Antibody Fv variants against a Catenovulum DUF1904 protein

The target, a DUF1904 domain-containing protein from an unclassified Catenovulum (its residues carry no prefix): MPHLRLYAVSEAVAETLSETLLPELAQLTQSPLEDYNIQLIQSQFYQAGQKSQGNPQVEVLWFERALHIQNKCAKAITNALLPYYENTDIQVAFTVIGHKQYYINGEHF

The starting Fv (heavy chain H: and light chain L:, each numbered sequentially): VH: EVQLVQSGAEVKKPGASVKVSCKASGYSFTSSDIYWVRQAPGQGLEWIGEIDPLDGYTNFNEKFKSRATLTVDTSTSTAYLELSSLRSEDTAVYYCARYYYVYYWGQGTLVTVSS VL: DIQMTQSPSSLSASVGDRVTITCKASQNIYMVLAWFQQKPGKAPKGLIRSAKILESGVPSRFSGSGSGTDFTLTISSLQPEDFATYYCQQFWSDYYTFGQGTKVEIK

Predicted starting complex, target first:
């Protein structure tokens, strides 16, 4: 962990971000690059009773970081998506997971 | 249109301080970091430091850390670099820059330090 | 500090030539590198970010490649307006160091 969940983002963009964005985030958080992945979430958006396109959205599941690191990560994610989604609101949200709430092979941190 | 407009050229004596301004327009000032670079005559680019206008966090090249101050005024969308204890080797063009998926640079500010 | 070494430090080429500039990092910086162009008397201009992503408005004759320690900027068909000095910059460490620059001169 961290896990990046991408909504309303194309597969091609997700693949590119896995090569370019994830190393930048690993540097900003001083974490091993191997801990990072992108999860592309297929989703359908609805608004006013109709299907909608939705805006690009990134949910970051991680262990808590200092606010200035979180701010830099949010900006890095936004900047990585903007070339592909210039006329949209890029949405970034952080979900903090506690160490005892995250398990690998049955053991928590 | 995104613009970074810097203050005018300055001539200073050794030991003085200089404060260079960088006024941003055409975007939300707090959405991007501002970083500062200098270029001595005939030389390459040298990174000085950066500031995040959203929270005031700064990061400096160790070479400048003891003499450089970065600040922002969000009410005027302006970033400032102050460099103290000037020496002749501080003679350079000073640039501000922002990154928002594309790099934007100010026009540069020539600071000349001479006796 | 991460040192960034560009090669060559200068070159001369004709309009239409393929130009290749390299940048070598003293340690692994993954793809956290950008390329800039600077014309005489002007501020630098961004060309490439994340080693290979072309910035908006940059002509398609420019391309970037590489990862880890070895990076390349390529101009597929040199144009008169490409006379400039080119810099790489790493953003992997807390000290965002530039390469020393590569001056491209038109014959």
């Amino acid at each position: 962990m961290p896990h990046l969940r991408l909504y309303a983002v194309s597969e091609a963009v997700a693949e590119t971000l896995s090569e370019t964005l994830l190393p930048e985030l690993a540097q900003l958080t001083q974490s091993p690059l191997e801990d990072y992945n992108i999860q592309l979430i297929q989703s359908q958006f609805y608004q006013a009773g109709q299907k909608s396109q939705g805006n690009p959205q990134v949910e970051v599941l991680w262990f808590e970081r200092a606010l200035h690191i979180q701010n830099k990560c949010a900006k890095a994610i936004t900047n990585a998506l903007l070339p592909y989604y210039e006329n949209t609101d890029i949405q970034v949200a952080f979900t903090v997971i506690g160490h005892k709430q995250y398990y690998i092979n049955g053991e928590h941190f | 249109e995104v613009q970074l407009v810097q203050s005018g050229a300055e001539v200073k004596k050794p030991g003085a301080s200089v404060k260079v301004s960088c006024k941003a327009s055409g975007y939300s000032f707090t959405s991007s970091d501002i970083y500062w670079v200098r270029q001595a005559p005939g030389q390459g680019l040298e990174w000085i430091g950066e500031i995040d206008p959203l929270d005031g966090y700064t990061n400096f090249n160790e070479k400048f850390k003891s003499r450089a101050t970065l600040t922002v005024d969000t009410s005027t969308s302006t970033a400032y670099l102050e460099l103290s204890s000037l020496r002749s080797e501080d003679t350079a063009v000073y640039y501000c820059a922002r990154y928002y998926y594309v790099y934007y640079w100010g026009q540069g500010t020539l600071v000349t330090v001479s006796s | 500090d991460i040192q960034m070494t560009q090669s060559p430090s200068s070159l001369s080429a004709s309009v239409g030539d393929r130009v290749t500039i390299t940048c070598k990092a003293s340690q692994n910086i993954y793809m956290v590198l950008a390329w800039f162009q600077q014309k005489p008397g002007k501020a630098p201009k961004g060309l490439i970010r994340s080693a290979k992503i072309l910035e908006s408005g940059v002509p398609s004759r420019f391309s970037g490649s590489g990862s880890g320690t070895d990076f390349t900027l390529t101009i597929s068909s040199l144009q008169p307006e490409d006379f400039a000095t080119y810099y790489c910059q790493q953003f992997w460490s807390d000290y965002y160091t530039f390469g020393q620059g590569t001056k491209v001169e038109i014959k």

All structures and outcomes here reflect how a predictive model saw the interface, and none was measured in a lab.

1. The first variant was H:Ser31→Arg/H:Leu54→Gln/L:Val32→Phe/L:Phe91→Tyr. Originally, H:Leu54 rested on Asn71 and L:Val32 on Pro23, while H:Ser31 grazed Lys75 and L:Phe91 grazed Gln27. It ranked far lower than the starting design, which remained the template. The new residues all found partners, with L:Phe32 covering Pro23, Ala26 and Gln27, but the pose shifted and H:Tyr101 lost its backbone hydrogen bond to Asn79. The added bulk may have displaced the Fv.

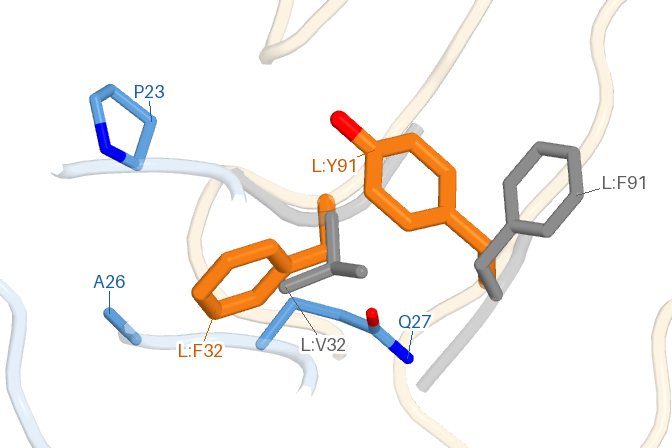
L:Val32→Phe/L:Phe91→Tyr near Pro23, Ala26 and Gln27, with the old binder laid onto the new pose (old side chains gray, new ones orange, target residues blue). Only one of the repeated predictions is pictured each time, with dashes for its possible hydrogen bonds; the text goes by what most predictions agree on, which may be fewer bonds.

2. H:Tyr57→Thr/L:Ser50→Thr changed a CDR-H2 ring lying against His68 and a small CDR-L2 residue against Thr20. The pair was computed to be strongly unfavorable. No reliable pose emerged, so lost aromatic packing and crowding by a branched side chain were both only possible explanations.

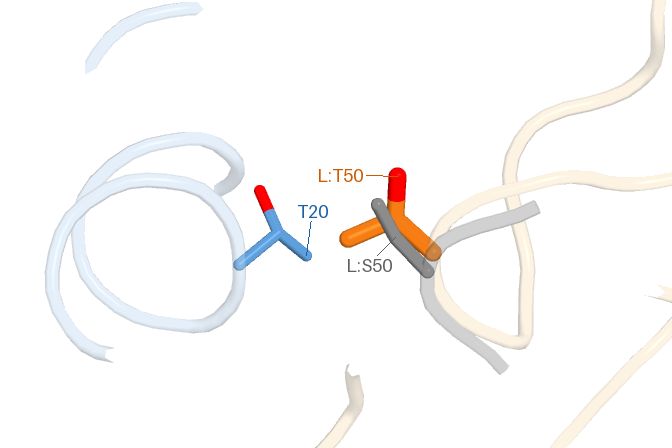
L:Ser50→Thr beside Thr20.

3. In H:Ser32→Ala/L:Ser56→Arg, the original serines only brushed Lys75 and Glu86, respectively. This variant ranked higher and became the template. Both contacts stayed marginal and H:Tyr99 came off Asn79, so the contacts did not explain the gain. Long-range attraction between the arginine and Glu86 may have helped.

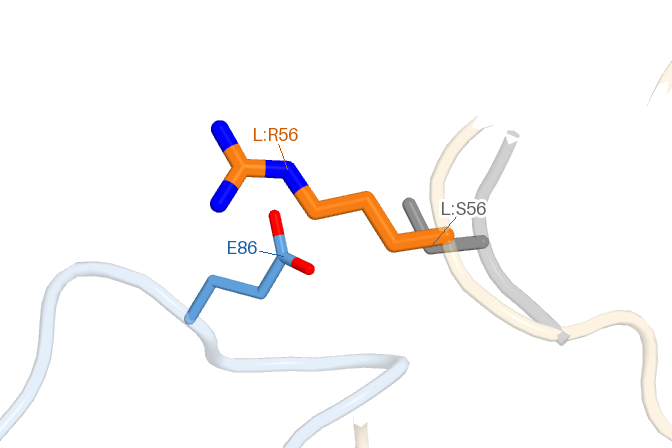
L:Ser56→Arg near Glu86.

4. L:Tyr30→Arg replaced a CDR-L1 ring that lay across Pro23 and Leu33. It was expected to reduce affinity. Arginine kept Pro23 but lost Leu33, suggesting that this nonpolar patch suited a broad aromatic face better than a flexible, charged chain.

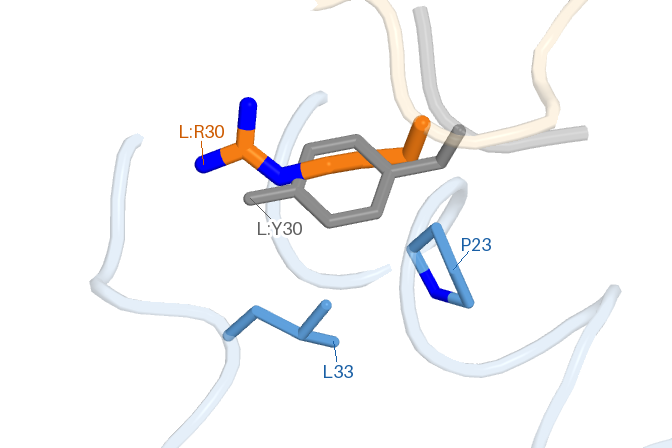
L:Tyr30→Arg with Pro23 and Leu33.

5. H:Ala32→Ser/H:Leu54→Gln/L:Lys52→Arg/L:Arg56→Ser restored both serines, and also changed the leucine on Asn71 and the lysine paired with Glu19. The combination ranked far lower. L:Arg52 preserved the salt bridge, but H:Gln54 hardly reached Asn71 and L:Ser56 had no stable partner. Weaker packing at H:54 plausibly added to the cost of undoing variant 3.

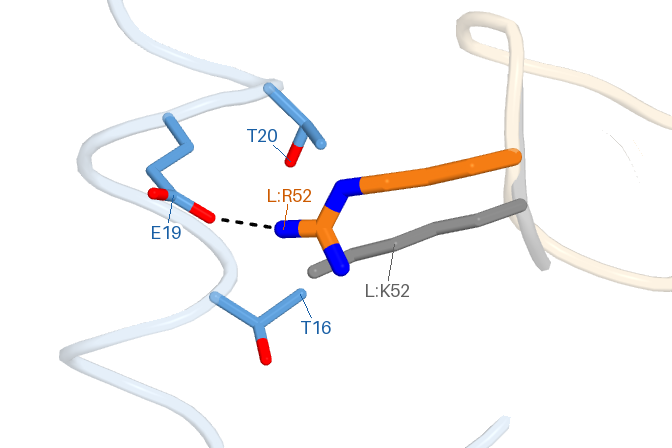
L:Lys52→Arg with Thr16, Glu19 and Thr20.

6. H:Asp52→Ser/H:Leu54→Lys altered CDR-H2, where the aspartate formed a salt bridge with Lys75 and the leucine leaned on Asn71. A large reduction in affinity was expected. Both new residues made only glancing contact, and H:Thr30 lost its backbone hydrogen bond to Lys75. Removing an acid while adding a base probably clashed with the positive charge of Lys72 and Lys75.

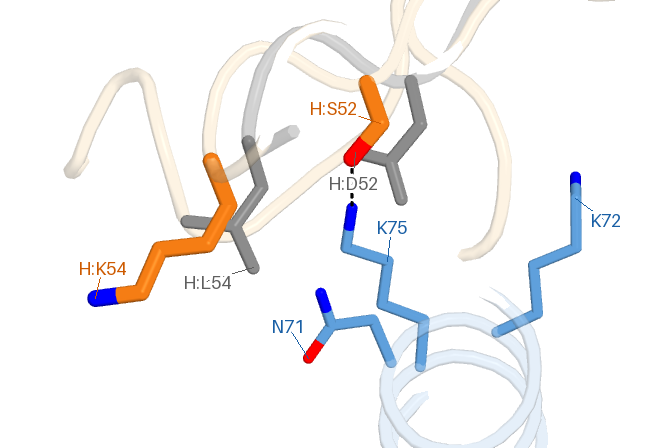
H:Asp52→Ser/H:Leu54→Lys facing Asn71, Lys72 and Lys75.

7. Next came H:Tyr101→Arg/L:Arg49→His. The CDR-H3 tyrosine lay over Leu82, Pro83 and Glu86, hydrogen bonding to Glu86 and making a backbone hydrogen bond with Asn79. The framework arginine bonded to Asn79's backbone. The result was computed to be highly unfavorable. H:Arg101 merely skimmed Leu17, Thr20, Asn79 and Ala80, and L:His49 lost steady contact. The pair apparently dismantled the hold on this helix, though their shares could not be separated.

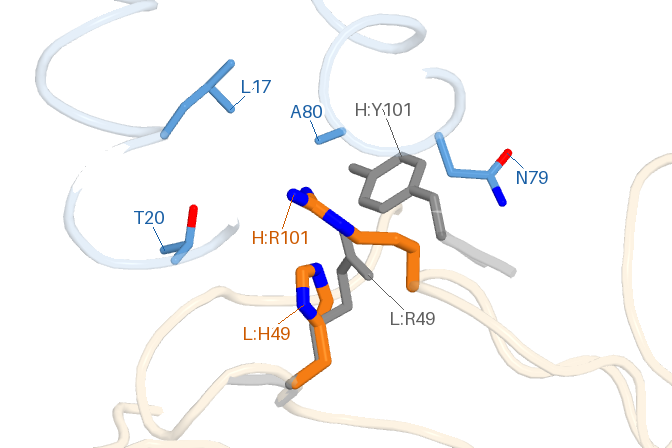
H:Tyr101→Arg/L:Arg49→His with Leu17, Thr20, Asn79 and Ala80, the old binder laid onto the new pose.

8. H:Asp52→Leu changed only the CDR-H2 partner of Lys75. It ranked far below the template. Leucine settled against Lys72, but the salt bridge was gone. Together with variant 6, this suggested that the carboxylate mattered and nonpolar contact could not substitute for it.

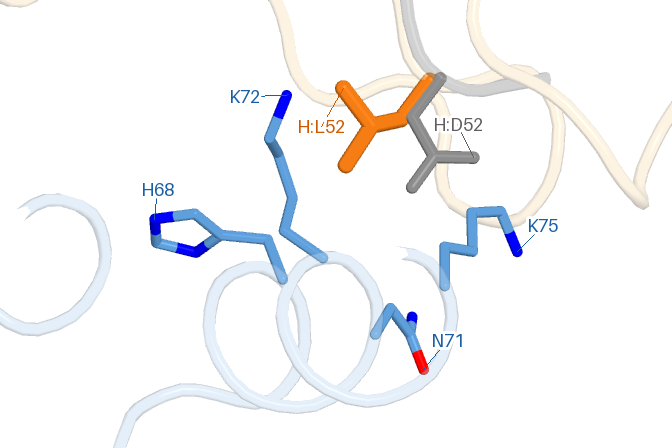
H:Asp52→Leu among His68, Asn71, Lys72 and Lys75.

9. H:Asp33→Glu/H:Tyr101→Asn/L:Ser50→Asp/L:Ser93→Leu involved the acid bridging Lys72 and Lys75, the ring over Leu82 and Pro83, and serines on Thr20 and near Gln27. These replacements were expected to reduce affinity sharply. The model could not place the Fv with confidence, leaving the cause open. Losing the ring or adding an acid near Glu19 could have contributed.

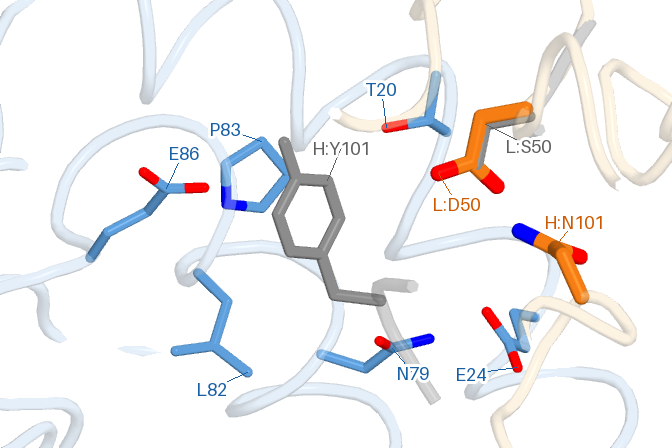
H:Tyr101→Asn/L:Ser50→Asp with Thr20, Glu24, Asn79, Leu82, Pro83 and Glu86, the variant laid onto the earlier pose.

10. In H:Ala32→Leu/L:Met31→Leu/L:Arg56→Leu/L:Ser93→Ala, the methionine had spanned Glu19 and Thr20, while the others lightly touched Lys75, Glu86 and Gln27, respectively. The variant ranked much lower. L:Leu31 kept only Glu19, H:Glu50 lost its salt bridge to Lys72, and H:Tyr100 left Leu82. The disturbance seemed to spread across the interface, with no single replacement clearly responsible.

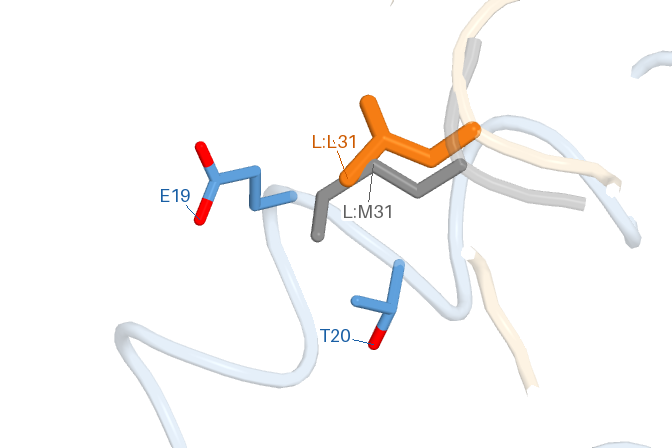
L:Met31→Leu beside Glu19 and Thr20.

11. H:Asp33→Thr replaced the CDR-H1 acid that paired with both Lys72 and Lys75. This was computed to be very unfavorable. Threonine scarcely reached Lys72, and the bonds from H:Thr30 and H:Asp52 to Lys75 and from H:Asp55 to Asn71 also broke, although others formed nearby. The branched side chain seemed unable to hold Lys75 in place for its neighbors.

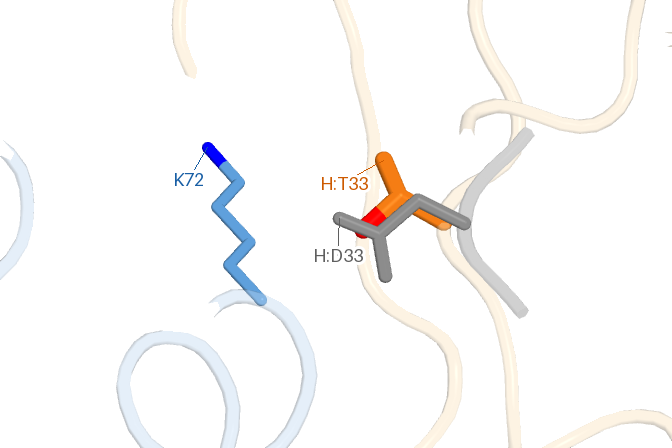
H:Asp33→Thr near Lys72, with the old binder laid onto the new pose.

12. L:Ile53→Tyr enlarged a CDR-L2 residue resting on Pro83. It ranked lower. The tyrosine lay against Thr16 and Thr20 instead and hydrogen bonded to Glu19. These new contacts apparently did not repay the loss of a compact nonpolar fit on the proline.

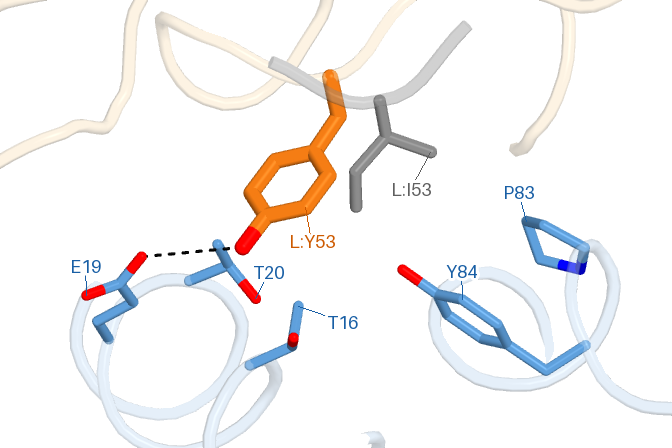
L:Ile53→Tyr with Thr16, Glu19, Thr20, Pro83 and Tyr84.

13. H:Tyr100→Gln exchanged a CDR-H3 ring that contacted Leu82. The replacement was expected to enhance affinity and was carried into the template. Glutamine still lay against Leu82, while H:Tyr101 lost its hydrogen bond to Glu86, so the contacts offered no clear explanation. A slimmer side chain may simply have fitted more easily.

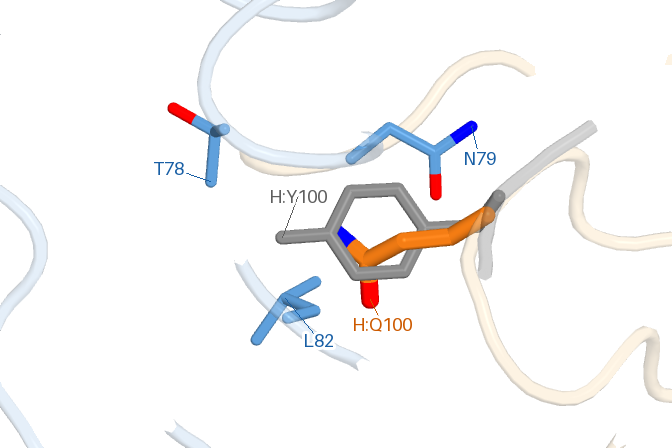
H:Tyr100→Gln beside Thr78, Asn79 and Leu82.

14. H:Tyr101→Asn/L:Met31→His changed the ring over Leu82, Pro83 and Glu86 and the methionine on Glu19 and Thr20. It ranked far lower. H:Asn101 retained Leu82 and Pro83 but lost Glu86 and the Asn79 backbone bond, and L:His31 only grazed Glu19. L:Ile53 and L:Arg56 also lost their packing on Pro83 and Glu86. The more polar residues probably filled these sites less well.

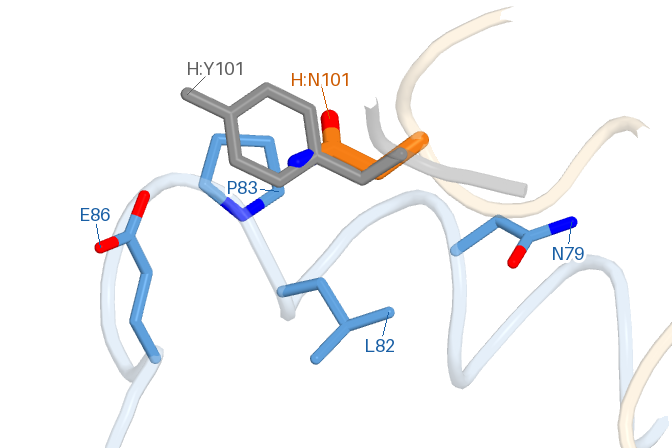
H:Tyr101→Asn with Asn79, Leu82, Pro83 and Glu86.

15. In H:Val102→Pro/L:Val32→Met/L:Phe91→Trp/L:Trp92→Gly, the old tryptophan had covered Pro23 and Gln27, L:Val32 had brushed Glu24, and the other two had no stable contact. The set was computed to be favorable and became the template. L:Met32 lay on Pro23 and Glu24, and L:Trp91 both packed against Glu24 and hydrogen bonded to it, presumably through its indole NH. H:Pro102 and L:Gly92 made only faint contact. Removing one bulky ring may have made room for the others, but no replacement was tested alone.

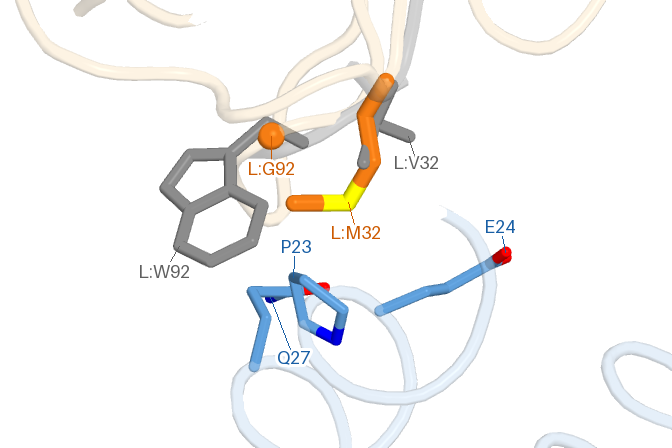
L:Trp92→Gly/L:Val32→Met with Pro23, Glu24 and Gln27.

16. H:Asp33→Asn put an amide in place of the acid bridging Lys72 and Lys75. It ranked about level with the template, which was retained. Asparagine gave up the salt bridges but hydrogen bonded to Lys75. Compared with threonine in variant 11, on an earlier template, this suggested that shape and hydrogen bonding mattered more here than charge.

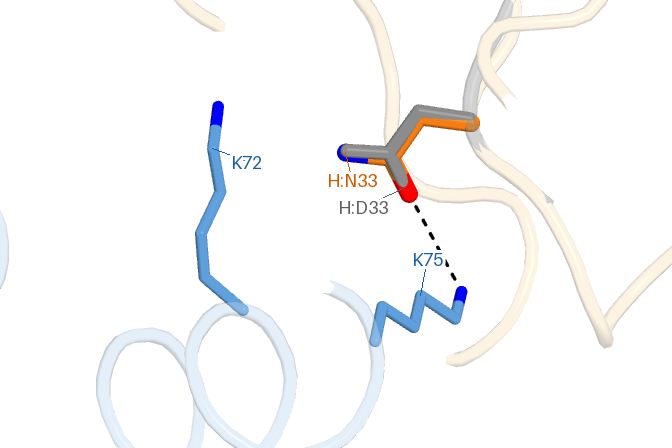
H:Asp33→Asn with Lys72 and Lys75.

The best design was variant 15, which ranked far higher than the start and had a confidently predicted interface. It carried H:Ser32→Ala/H:Tyr100→Gln/H:Val102→Pro/L:Val32→Met/L:Ser56→Arg/L:Phe91→Trp/L:Trp92→Gly.

Its sequence: VH: EVQLVQSGAEVKKPGASVKVSCKASGYSFTSADIYWVRQAPGQGLEWIGEIDPLDGYTNFNEKFKSRATLTVDTSTSTAYLELSSLRSEDTAVYYCARYQYPYYWGQGTLVTVSS VL: DIQMTQSPSSLSASVGDRVTITCKASQNIYMMLAWFQQKPGKAPKGLIRSAKILERGVPSRFSGSGSGTDFTLTISSLQPEDFATYYCQQWGSDYYTFGQGTKVEIK

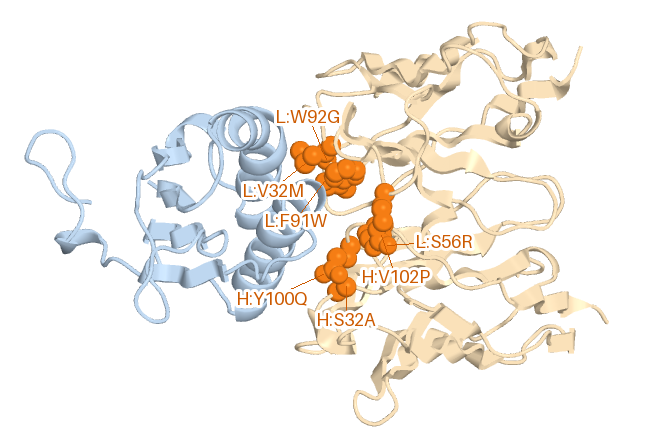
The final complex, with the target pale blue, the binder pale orange and side chains that differ from the start as orange spheres.

Overall, the predictions favored an acidic, hydrogen-bonding heavy-chain surface against Lys72 and Lys75, with aspartate at H:52, aspartate or asparagine at H:33, and H:Glu50 alongside. Nearby, H:Leu54 and H:Tyr57 covered Asn71 and His68. From Asn79 to Glu86, the preferred arrangement was glutamine at H:100, an aromatic ring at H:101, compact L:Ile53 on Pro83, and L:Arg49 left in place. Around Pro23, Glu24 and Leu33, it was aromatic and flexible nonpolar side chains (L:Tyr30, L:Met32 and L:Trp91, accompanied by L:Gly92). L:Met31 and a small L:Ser50 covered Thr20, while basic L:Lys52 and L:Arg56 met Glu19 and Glu86 in the final model.

The clearest things to avoid, from single replacements, were leucine at H:52, threonine at H:33, arginine at L:30 and tyrosine at L:53. Every variant altering H:Leu54, H:Tyr101, L:Met31 or L:Ser50 also ranked far lower, though always with other replacements present.